Substitutions in an antibody Fv modelled against an HMA domain-containing protein

The target was an HMA domain-containing protein from Bacteroidota.

Target sequence: MQTLRFTTSINCGNCVRAVTPALNELAGAGNWQVDTAVPEKVLTVQSDKLTPEQVVAAVQEEGFEITEA

Starting Fv: VH: QVQLVQSGAEVKKPGSSVKVSCKASGGTSIYQAGSWVRQAPGQGLEWMGGISPVFGKANYAQKFQGRVTITADESTSTAYMELSSLRSEDTAVYYCARKGSVSGEDTRGAYHALAIWGQGTTVTVSS VL: QSALTQPASVSASPGQSITISCTGTSSDIGDDNLVSWYQQHPGKAPKLLIFDDNERPSGVSHRFSGSKSGNTASLTISGLQAEDEADYYCSSNLEGRRWVFGTGTKVTVL

Predicted starting complex, target first:
């Protein structure tokens, strides 16, 4: 089990709602979270299988900026 | 500024197929042109289907299941919609469209709406 | 999947306000299904007017406002102007990946 971390532009409740279907399909519900209370808007993803590149691609497809932390 | 540019008008015979292209330029997410919408003359907008190139998945409205194929070519930033077994009632303008993004200044926040539309492609099916 | 129900036409004089309804089932227009509205002039592609039930993109006049209550969304155009004469469509985003459109409303400025 690894925790992947990313700085993102996911900055609000509607933003979280917008990425939710993609991240649930990618990582599974309950295996990711976004901390919108910090300036970095940190996305964390728990997975044994995913690469950072897969997470970046899925989030970018939904229209958000993202870089690996 | 993201733009969606579609292929030109087509005239087809019943029973044939048509493939419409939609090329994205500008912006940071070229695959958000994930939906196709059609409009028959004098009629309303009708969602046909869409694609997520990242997940390699298309989904289709029930009405078009089995006749429509939506694909994307990541290397050319181009999405395609192919409609087979054409009938006269398939005469319509076909649009590609995409959701908004953070980097789109005019479309900021519109993640649950079709914010950017292609110019439309007229397909005429006649004997 | 049935289209969302809109009135076929609405007309009013310049300066008046109109409201266009958009009604669906609870699965089509519920708490989790965000509604958008589109304006379409003849021969043009649709243009986004309202997203997330009541938000305006930059560049869209404050004369356009949206609301949603129960299974009905509404678009209000205040201070009606000649250029508002167009077709208007609602749409609901289903499960983030699918859309359903309303039947469309032709607005006529008298």
């Amino acid at each position: 089990m690894q925790t992947l971390r990313f700085t993102t532009s996911i900055n609000c409740g509607n933003c979280v709602r917008a990425v939710t279907p993609a991240l649930n399909e990618l990582a599974g519900a309950g295996n990711w979270q976004v901390d919108t209370a910090v300036p970095e808007k940190v996305l964390t993803v728990q997975s044994d299988k995913l690469t950072p590149e897969q997470v970046v691609a899925a989030v970018q497809e939904e229209g958000f900026e993202i870089t690996e932390a | 500024q993201v733009q969606l540019v579609q292929s030109g008008a087509e005239v087809k015979k019943p029973g044939s197929s048509v493939k419409v292209s939609c090329k994205a330029s500008g912006g940071t997410s070229i695959y958000q042109a994930g939906s196709w919408v059609r409009q028959a003359p004098g009629q309303g907008l009708e969602w046909m289907g869409g694609i997520s190139p990242v997940f390699g998945k298309a989904n289709y409205a029930q009405k078009f299941q089995g006749r429509v194929t939506i694909t994307a070519d990541e290397s050319t930033s181009t999405a395609y919609m192919e409609l087979s077994s054409l009938r006269s009632e398939d005469t319509a303008v076909y649009y590609c469209a995409r959701k908004g993004s953070v980097s789109g200044e005019d479309t900021r926040g519109a993640y649950h709406a079709l914010a950017i539309w292609g110019q439309g492609t007229t397909v005429t099916v006649s004997s | 999947q049935s289209a969302l129900t809109q009135p076929a036409s609405v007309s009013a004089s310049p300066g008046q306000s109109i409201t266009i309804s958009c009604t669906g089932t609870s699965s089509d227009i519920g708490d989790d299904n965000l509604v958008s509205w589109y304006q379409q002039h003849p021969g043009k592609a649709p243009k986004l007017l309202i997203f997330d039930d009541n938000e305006r993109p930059s560049g869209v006049s404050h004369r356009f406002s949206g609301s949603k209550s129960g299974n009905t969304a509404s678009l209000t155009i205040s201070g009606l102007q000649a250029e508002d004469e167009a077709d208007y469509y609602c749409s609901s985003n289903l499960e983030g990946r699918r859309w359903v459109f309303g039947t469309g409303t032709k607005v006529t400025v008298l």

All structures and binding outcomes described here were predicted by computation, and none was measured.

The first mutant carried H:Tyr111Pro in CDR-H3 (H: and L: mark the antibody's heavy and light chains, target residues have no prefix, and numbering is sequential along each chain). The tyrosine lay against Cys15, Ala18 and Phe64 of the target. The mutant was predicted to bind better and became the best design so far. Proline kept the contacts with Ala18 and Phe64 but not Cys15. Elsewhere in the loop, H:Ser103 met Glu65, and the backbones of H:Val102 and H:Gly104 gained hydrogen bonds to Ser9 and Glu65, respectively. The smaller, more rigid residue may have let CDR-H3 settle closer to the target.

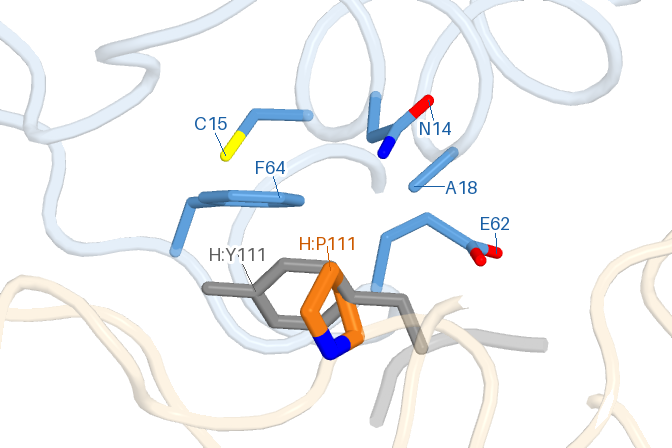
H:Tyr111Pro beside Cys15, Ala18 and Phe64, with the old side chain in gray, the new one in orange and target residues in blue. Throughout, dashed lines are the polar contacts of just the one model drawn; the text counts only contacts that most of the models share.

In H:Ser52Glu + L:Asp31Phe, the replaced CDR-H2 serine had hydrogen-bonded to Glu61, and the CDR-L1 aspartate had only grazed Arg17. The pair was predicted to impair binding and was dropped. No reliable binding pose emerged, so new contacts could not be assigned. A glutamate beside Glu61 would be expected to replace a hydrogen bond with charge repulsion, although the phenylalanine may also have contributed.

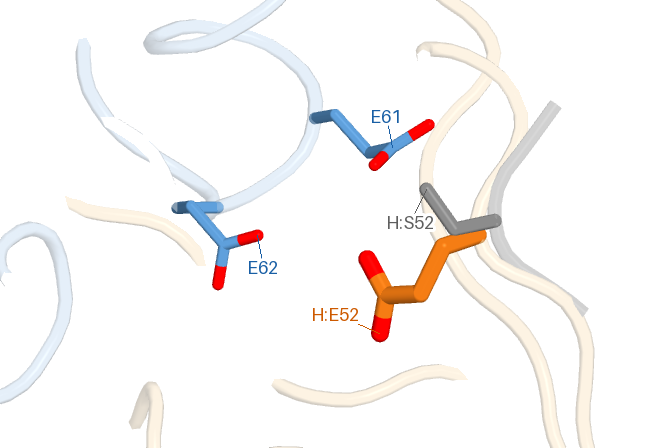
H:Ser52Glu near Glu61 and Glu62, with the mutant superimposed on the earlier design's pose.

H:Ile30Ser altered a CDR-H1 residue in marginal contact with Gln60. It was predicted to be harmless but brought no gain, and was not kept. The serine made no persistent contact with the target, suggesting that the bulk of the isoleucine had contributed little.

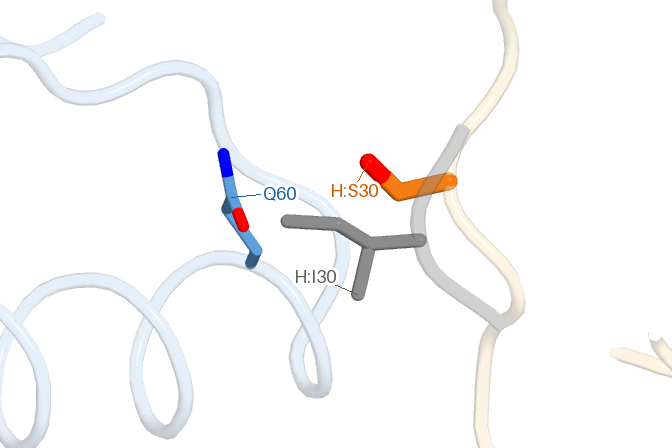
H:Ile30Ser shown with Gln60 of the target.

The next mutant was H:Val102Pro + L:Arg97His. The CDR-H3 valine rested against Ser9 and Phe64, and its backbone hydrogen-bonded to Ser9 and to the backbone of Gly63. In the best design so far, the CDR-L3 arginine merely brushed Ala22. This mutant was predicted to bind far more weakly and was discarded. It could not be placed on the target with confidence. Proline lacks a backbone amide hydrogen, so disrupted pairing with the target loops was a plausible cause, but the two substitutions were not separated.

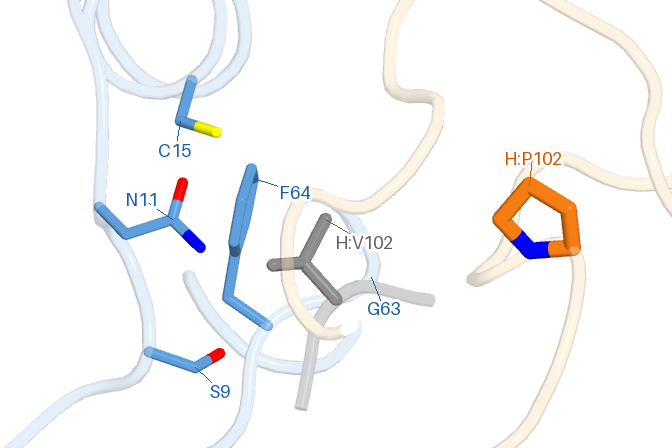
H:Val102Pro overlaid on the earlier design's pose, with Ser9, Gly63 and Phe64 among the target residues drawn.

L:Leu34Trp replaced a CDR-L1 leucine that lay against Asn14 and Arg17 on a target helix. The substitution was disfavored by the calculation, and leucine was retained. The resulting pose was too uncertain to interpret, though the indole ring may have been too large for the space beside the helix.

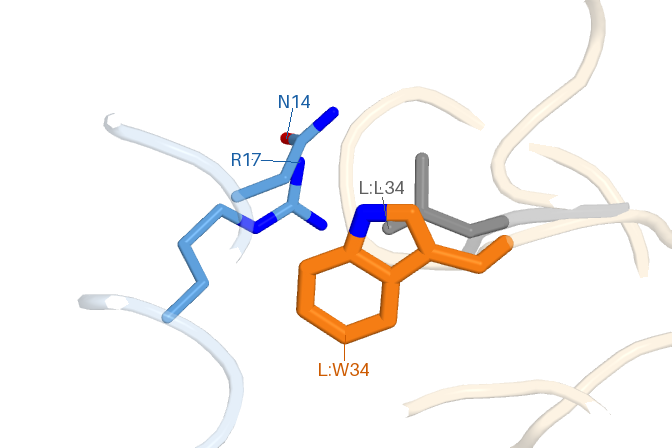
L:Leu34Trp beside Asn14 and Arg17, superimposed on the earlier design's pose.

H:Thr107Ser + L:Arg97Lys changed residues in CDR-H3 and CDR-L3 that lightly touched Asn11 and Ala22, respectively. Predicted binding was essentially unchanged, and the pair was not carried forward. The serine still grazed Asn11, the lysine had no lasting contact, and H:Ile30 came to rest on Gln60. Both substitutions preserved the general chemistry of weakly engaged residues, which probably explained the tolerance.

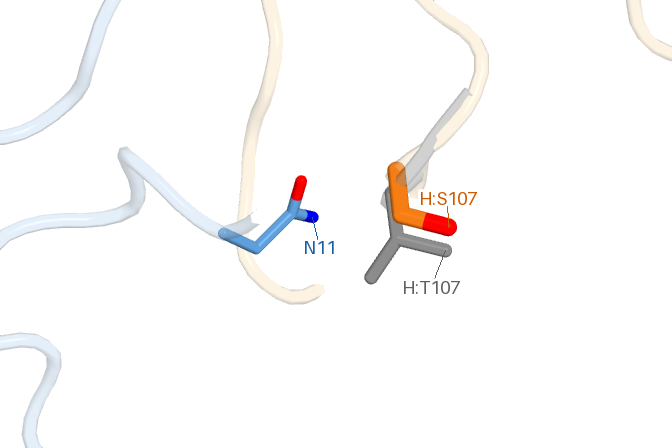
H:Thr107Ser shown with Asn11 of the target.

H:Phe55Val + H:Lys57Arg lay in CDR-H2, where the phenylalanine covered Ala22, Glu25 and Leu26 and the lysine formed a salt bridge with Glu25. The mutant was predicted to bind worse and was set aside. No dependable model of its interface was obtained. Valine would cover less of this partly hydrophobic helical surface, and arginine would present the positive charge in a different geometry, so either could have been responsible.

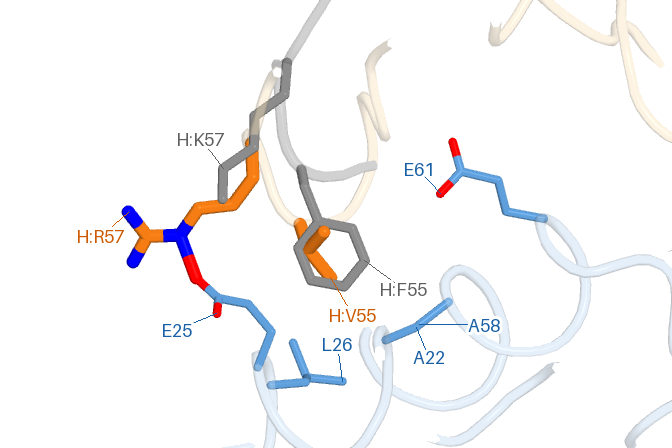
H:Phe55Val + H:Lys57Arg with Ala22, Glu25, Leu26, Ala58 and Glu61.

H:Ser52Arg + H:His112Gln replaced the serine bonded to Glu61 and a CDR-H3 histidine that contacted Asn14, Arg17 and Ala18. The combination was predicted to be harmful and was not adopted. Its binding mode remained unresolved. Mutants with either glutamate or arginine at H:52 had now lost ground, hinting that the site needed a small side chain, but each had carried a second substitution.

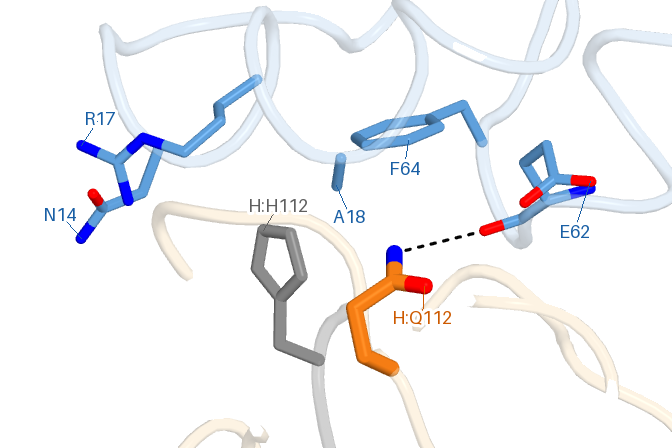
H:His112Gln with Asn14, Arg17, Ala18, Glu62 and Phe64.

In H:Pro53Val + H:Ser101Met, the original CDR-H2 proline had only just reached Glu61, and the CDR-H3 serine had sat against Gly63. The mutant was predicted to bind more tightly, and both substitutions joined H:Tyr111Pro in the best design so far. The valine backbone hydrogen-bonded to Glu61, while the methionine extended over Gly63 and Phe64. Removing proline frees a backbone amide to donate a hydrogen bond, and methionine offers more nonpolar surface than serine. Either or both could have accounted for the gain.

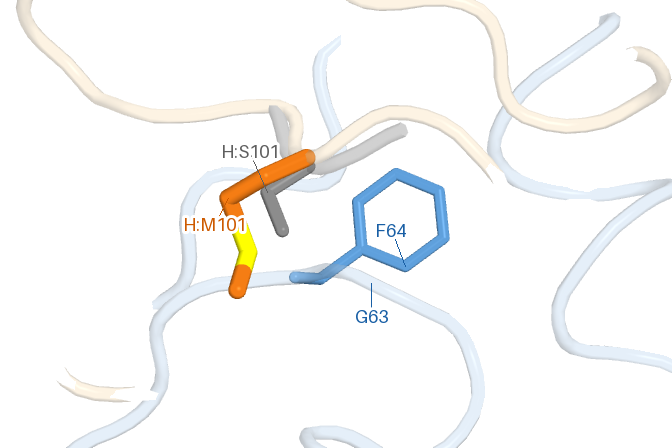
H:Ser101Met beside Gly63 and Phe64.

H:Ile30Ser + H:His112Asn followed. The isoleucine still skimmed Gln60, and the histidine lay against Asn14, Arg17 and Ala18. The pair was predicted to improve binding and was incorporated into the best design so far. H:Ser30 rested on Gln60, and H:Asn112 hydrogen-bonded to the backbone of Asn14 while staying against Ala18. Along the same helix, H:Pro111 gained contact with Cys15, L:Leu34 with Asn14, and L:Asn93 formed a hydrogen bond to Arg17. H:Tyr31 lost its contact with Glu61. The compact amide may have let both chains approach the helix more closely. Because H:Ile30Ser alone had been neutral, asparagine was the likelier source of the gain, although that comparison came from an earlier background.

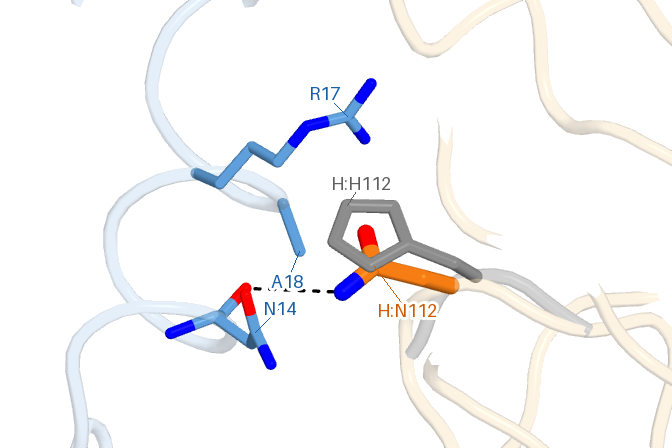
H:His112Asn beside Asn14, Arg17 and Ala18.

H:Lys57Thr + H:Val102Pro exchanged the lysine paired with Glu25 and the valine that contacted Ser9, Gly63 and Phe64. The mutant was predicted to bind much worse and was rejected. Threonine made no steady contact, and proline remained against Ser9 and Phe64 without the backbone hydrogen bonds to Ser9 and Gly63. Also lost were the contact of H:Ser103 with Glu65, the bond from L:Asn93 to Arg17, and a salt bridge that L:Arg97 made with Glu25 in the best design so far. Both mutants containing H:Pro102 thus fared very poorly, consistent with a need for backbone hydrogen bonding there, though the lost pairing with Glu25 may have added to this result.

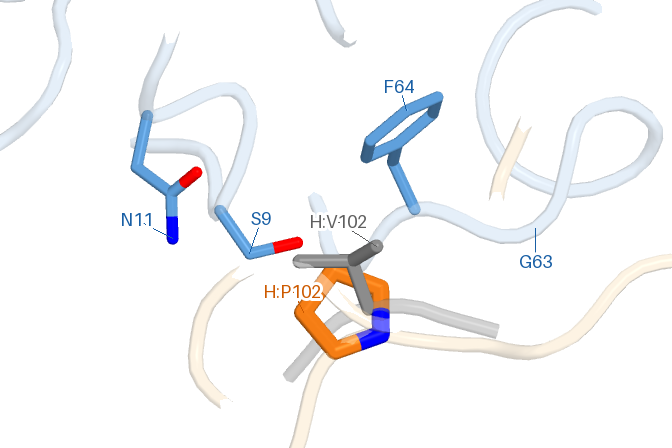
H:Val102Pro with Ser9, Asn11, Gly63 and Phe64.

L:Gly96Thr added a side chain at a CDR-L3 position in slight contact with Pro21. The calculation was indifferent to it, and glycine was kept. The threonine lay against Ala18 and Pro21, and L:Arg97 gained a salt bridge with Glu62. These added contacts did not explain why predicted binding stayed about the same.

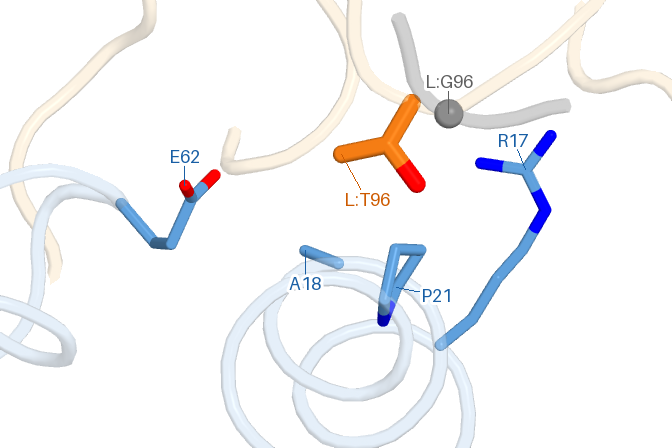
L:Gly96Thr with Arg17, Ala18, Pro21 and Glu62.

H:Lys99Leu + H:Ser103Phe altered CDR-H3, where the lysine formed a salt bridge with Glu62 and the serine touched Glu65. The pair was strongly disfavored by the calculation and was not retained. Leucine scarcely reached Glu62, while phenylalanine stayed against Glu65. The H:Gly104 backbone gained a hydrogen bond to Asn11, but H:Pro111 parted from Cys15, L:Leu34 from Asn14 and L:Asn93 from Arg17. Loss of the salt bridge was a likely cause, although a bulky nonpolar ring beside Glu65 could also have been costly.

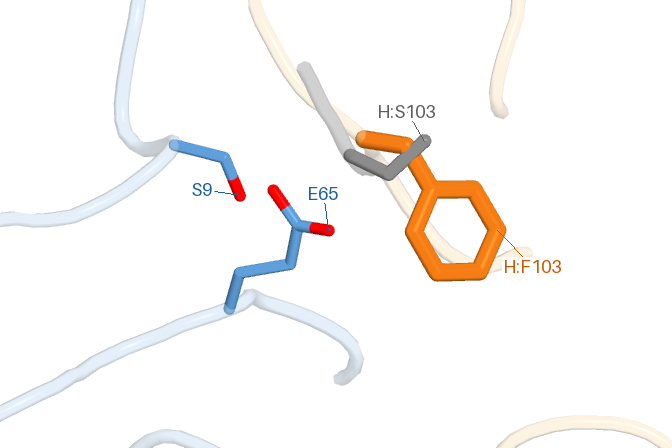
H:Ser103Phe beside Ser9 and Glu65.

H:Asn112Asp changed the residue that hydrogen-bonded to the Asn14 backbone and touched Ala18. This single substitution was predicted to impair binding severely, so asparagine stayed. Aspartate kept the Ala18 contact but not the hydrogen bond, and the interactions of H:Pro111 with Cys15 and L:Asn93 with Arg17 disappeared. A new bond between the backbones of H:Val102 and Glu65 and a salt bridge from L:Arg97 to Glu62 did not compensate. The two side chains are nearly the same size, so the likely problem was chemical: an amide can donate a hydrogen bond to a backbone carbonyl, whereas a carboxylate cannot and is costly to bury.

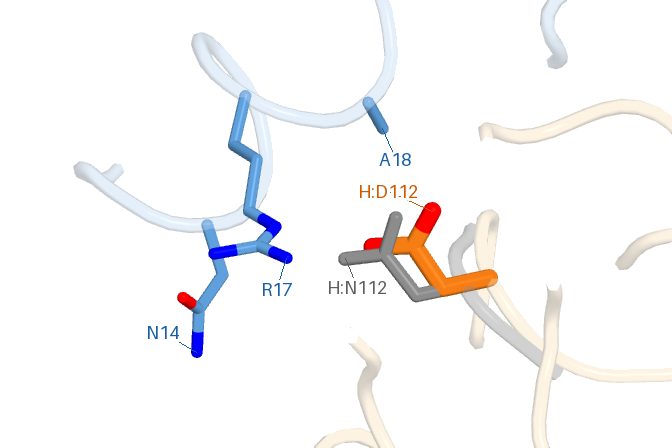
H:Asn112Asp beside Asn14, Arg17 and Ala18.

H:Ser52Asp + L:Asp52Glu replaced the CDR-H2 serine bonded to Glu61 and a CDR-L2 aspartate that lay against Asn14 and hydrogen-bonded to it. The mutant was predicted to bind far more weakly and was not kept. The Fv adopted a different pose, in which neither new residue consistently touched the target. Repulsion from Glu61 or the longer side chain beside Asn14 may have displaced it. Every charged replacement of H:Ser52 had occurred in a disfavored mutant, though none was tested alone.

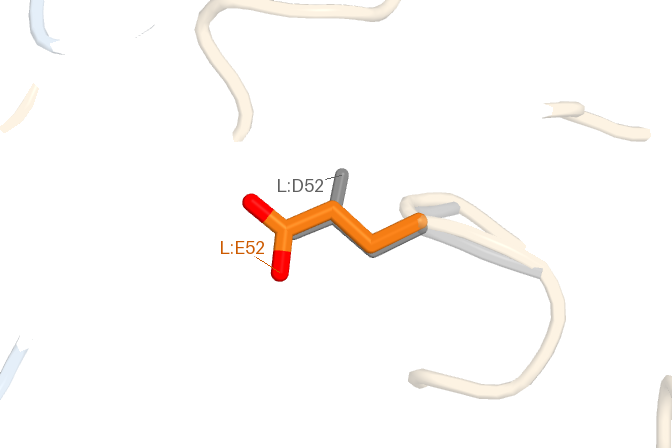
L:Asp52Glu with the previous binder superimposed on the new pose and no target residue near enough to be drawn.

The best design overall carried H:Ile30Ser + H:Pro53Val + H:Ser101Met + H:Tyr111Pro + H:His112Asn. It was predicted to bind far better than the starting Fv, and its interface was modelled with confidence.

Final Fv: VH: QVQLVQSGAEVKKPGSSVKVSCKASGGTSSYQAGSWVRQAPGQGLEWMGGISVVFGKANYAQKFQGRVTITADESTSTAYMELSSLRSEDTAVYYCARKGMVSGEDTRGAPNALAIWGQGTTVTVSS VL: QSALTQPASVSASPGQSITISCTGTSSDIGDDNLVSWYQQHPGKAPKLLIFDDNERPSGVSHRFSGSKSGNTASLTISGLQAEDEADYYCSSNLEGRRWVFGTGTKVTVL

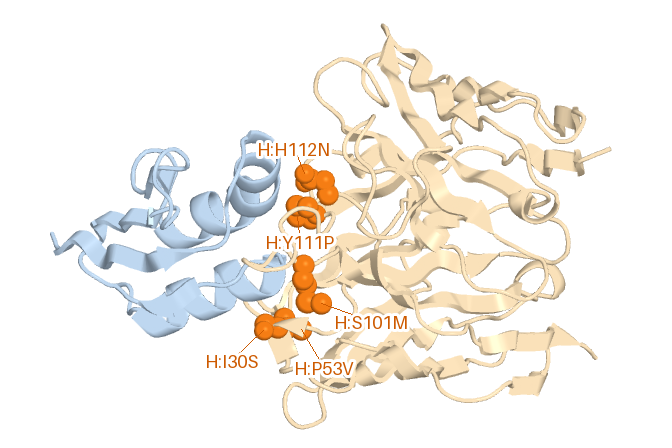
The whole final complex, with the target in pale blue, the binder in pale orange and side chains that differ from the start as orange spheres.

Taken together, the predictions favored a CDR-H3 fitted closely to the target helix bearing Asn14 to Ala18 and to the adjacent loops. The clearest preferences, each supported by a single substitution, were for compact proline over tyrosine at H:111 and for a neutral hydrogen-bond donor, asparagine, over aspartate at H:112. Paired substitutions suggested keeping a backbone free to hydrogen-bond at H:102 and H:53, both valine in the final design, and a longer nonpolar side chain at H:101. For the target's glutamates, the favored design offered a small neutral donor, H:Ser52, to Glu61, and positive charges from H:Lys99 to Glu62 and from H:Lys57 and L:Arg97 to Glu25. It also kept aromatic H:Phe55 over Ala22 and Leu26, medium-sized L:Leu34 against Asn14 and Arg17, and short, polar L:Asp52 at Asn14.

The calculation disfavored aspartate at H:112 and tryptophan at L:34. On the less direct evidence of paired substitutions, it also argued against proline at H:102, charge at H:52, a smaller residue at H:55 and removal of the lysines at H:57 and H:99. The changes tried at H:30, H:107 and L:96 appeared to be tolerated, and extra contacts alone did not ensure better predicted binding.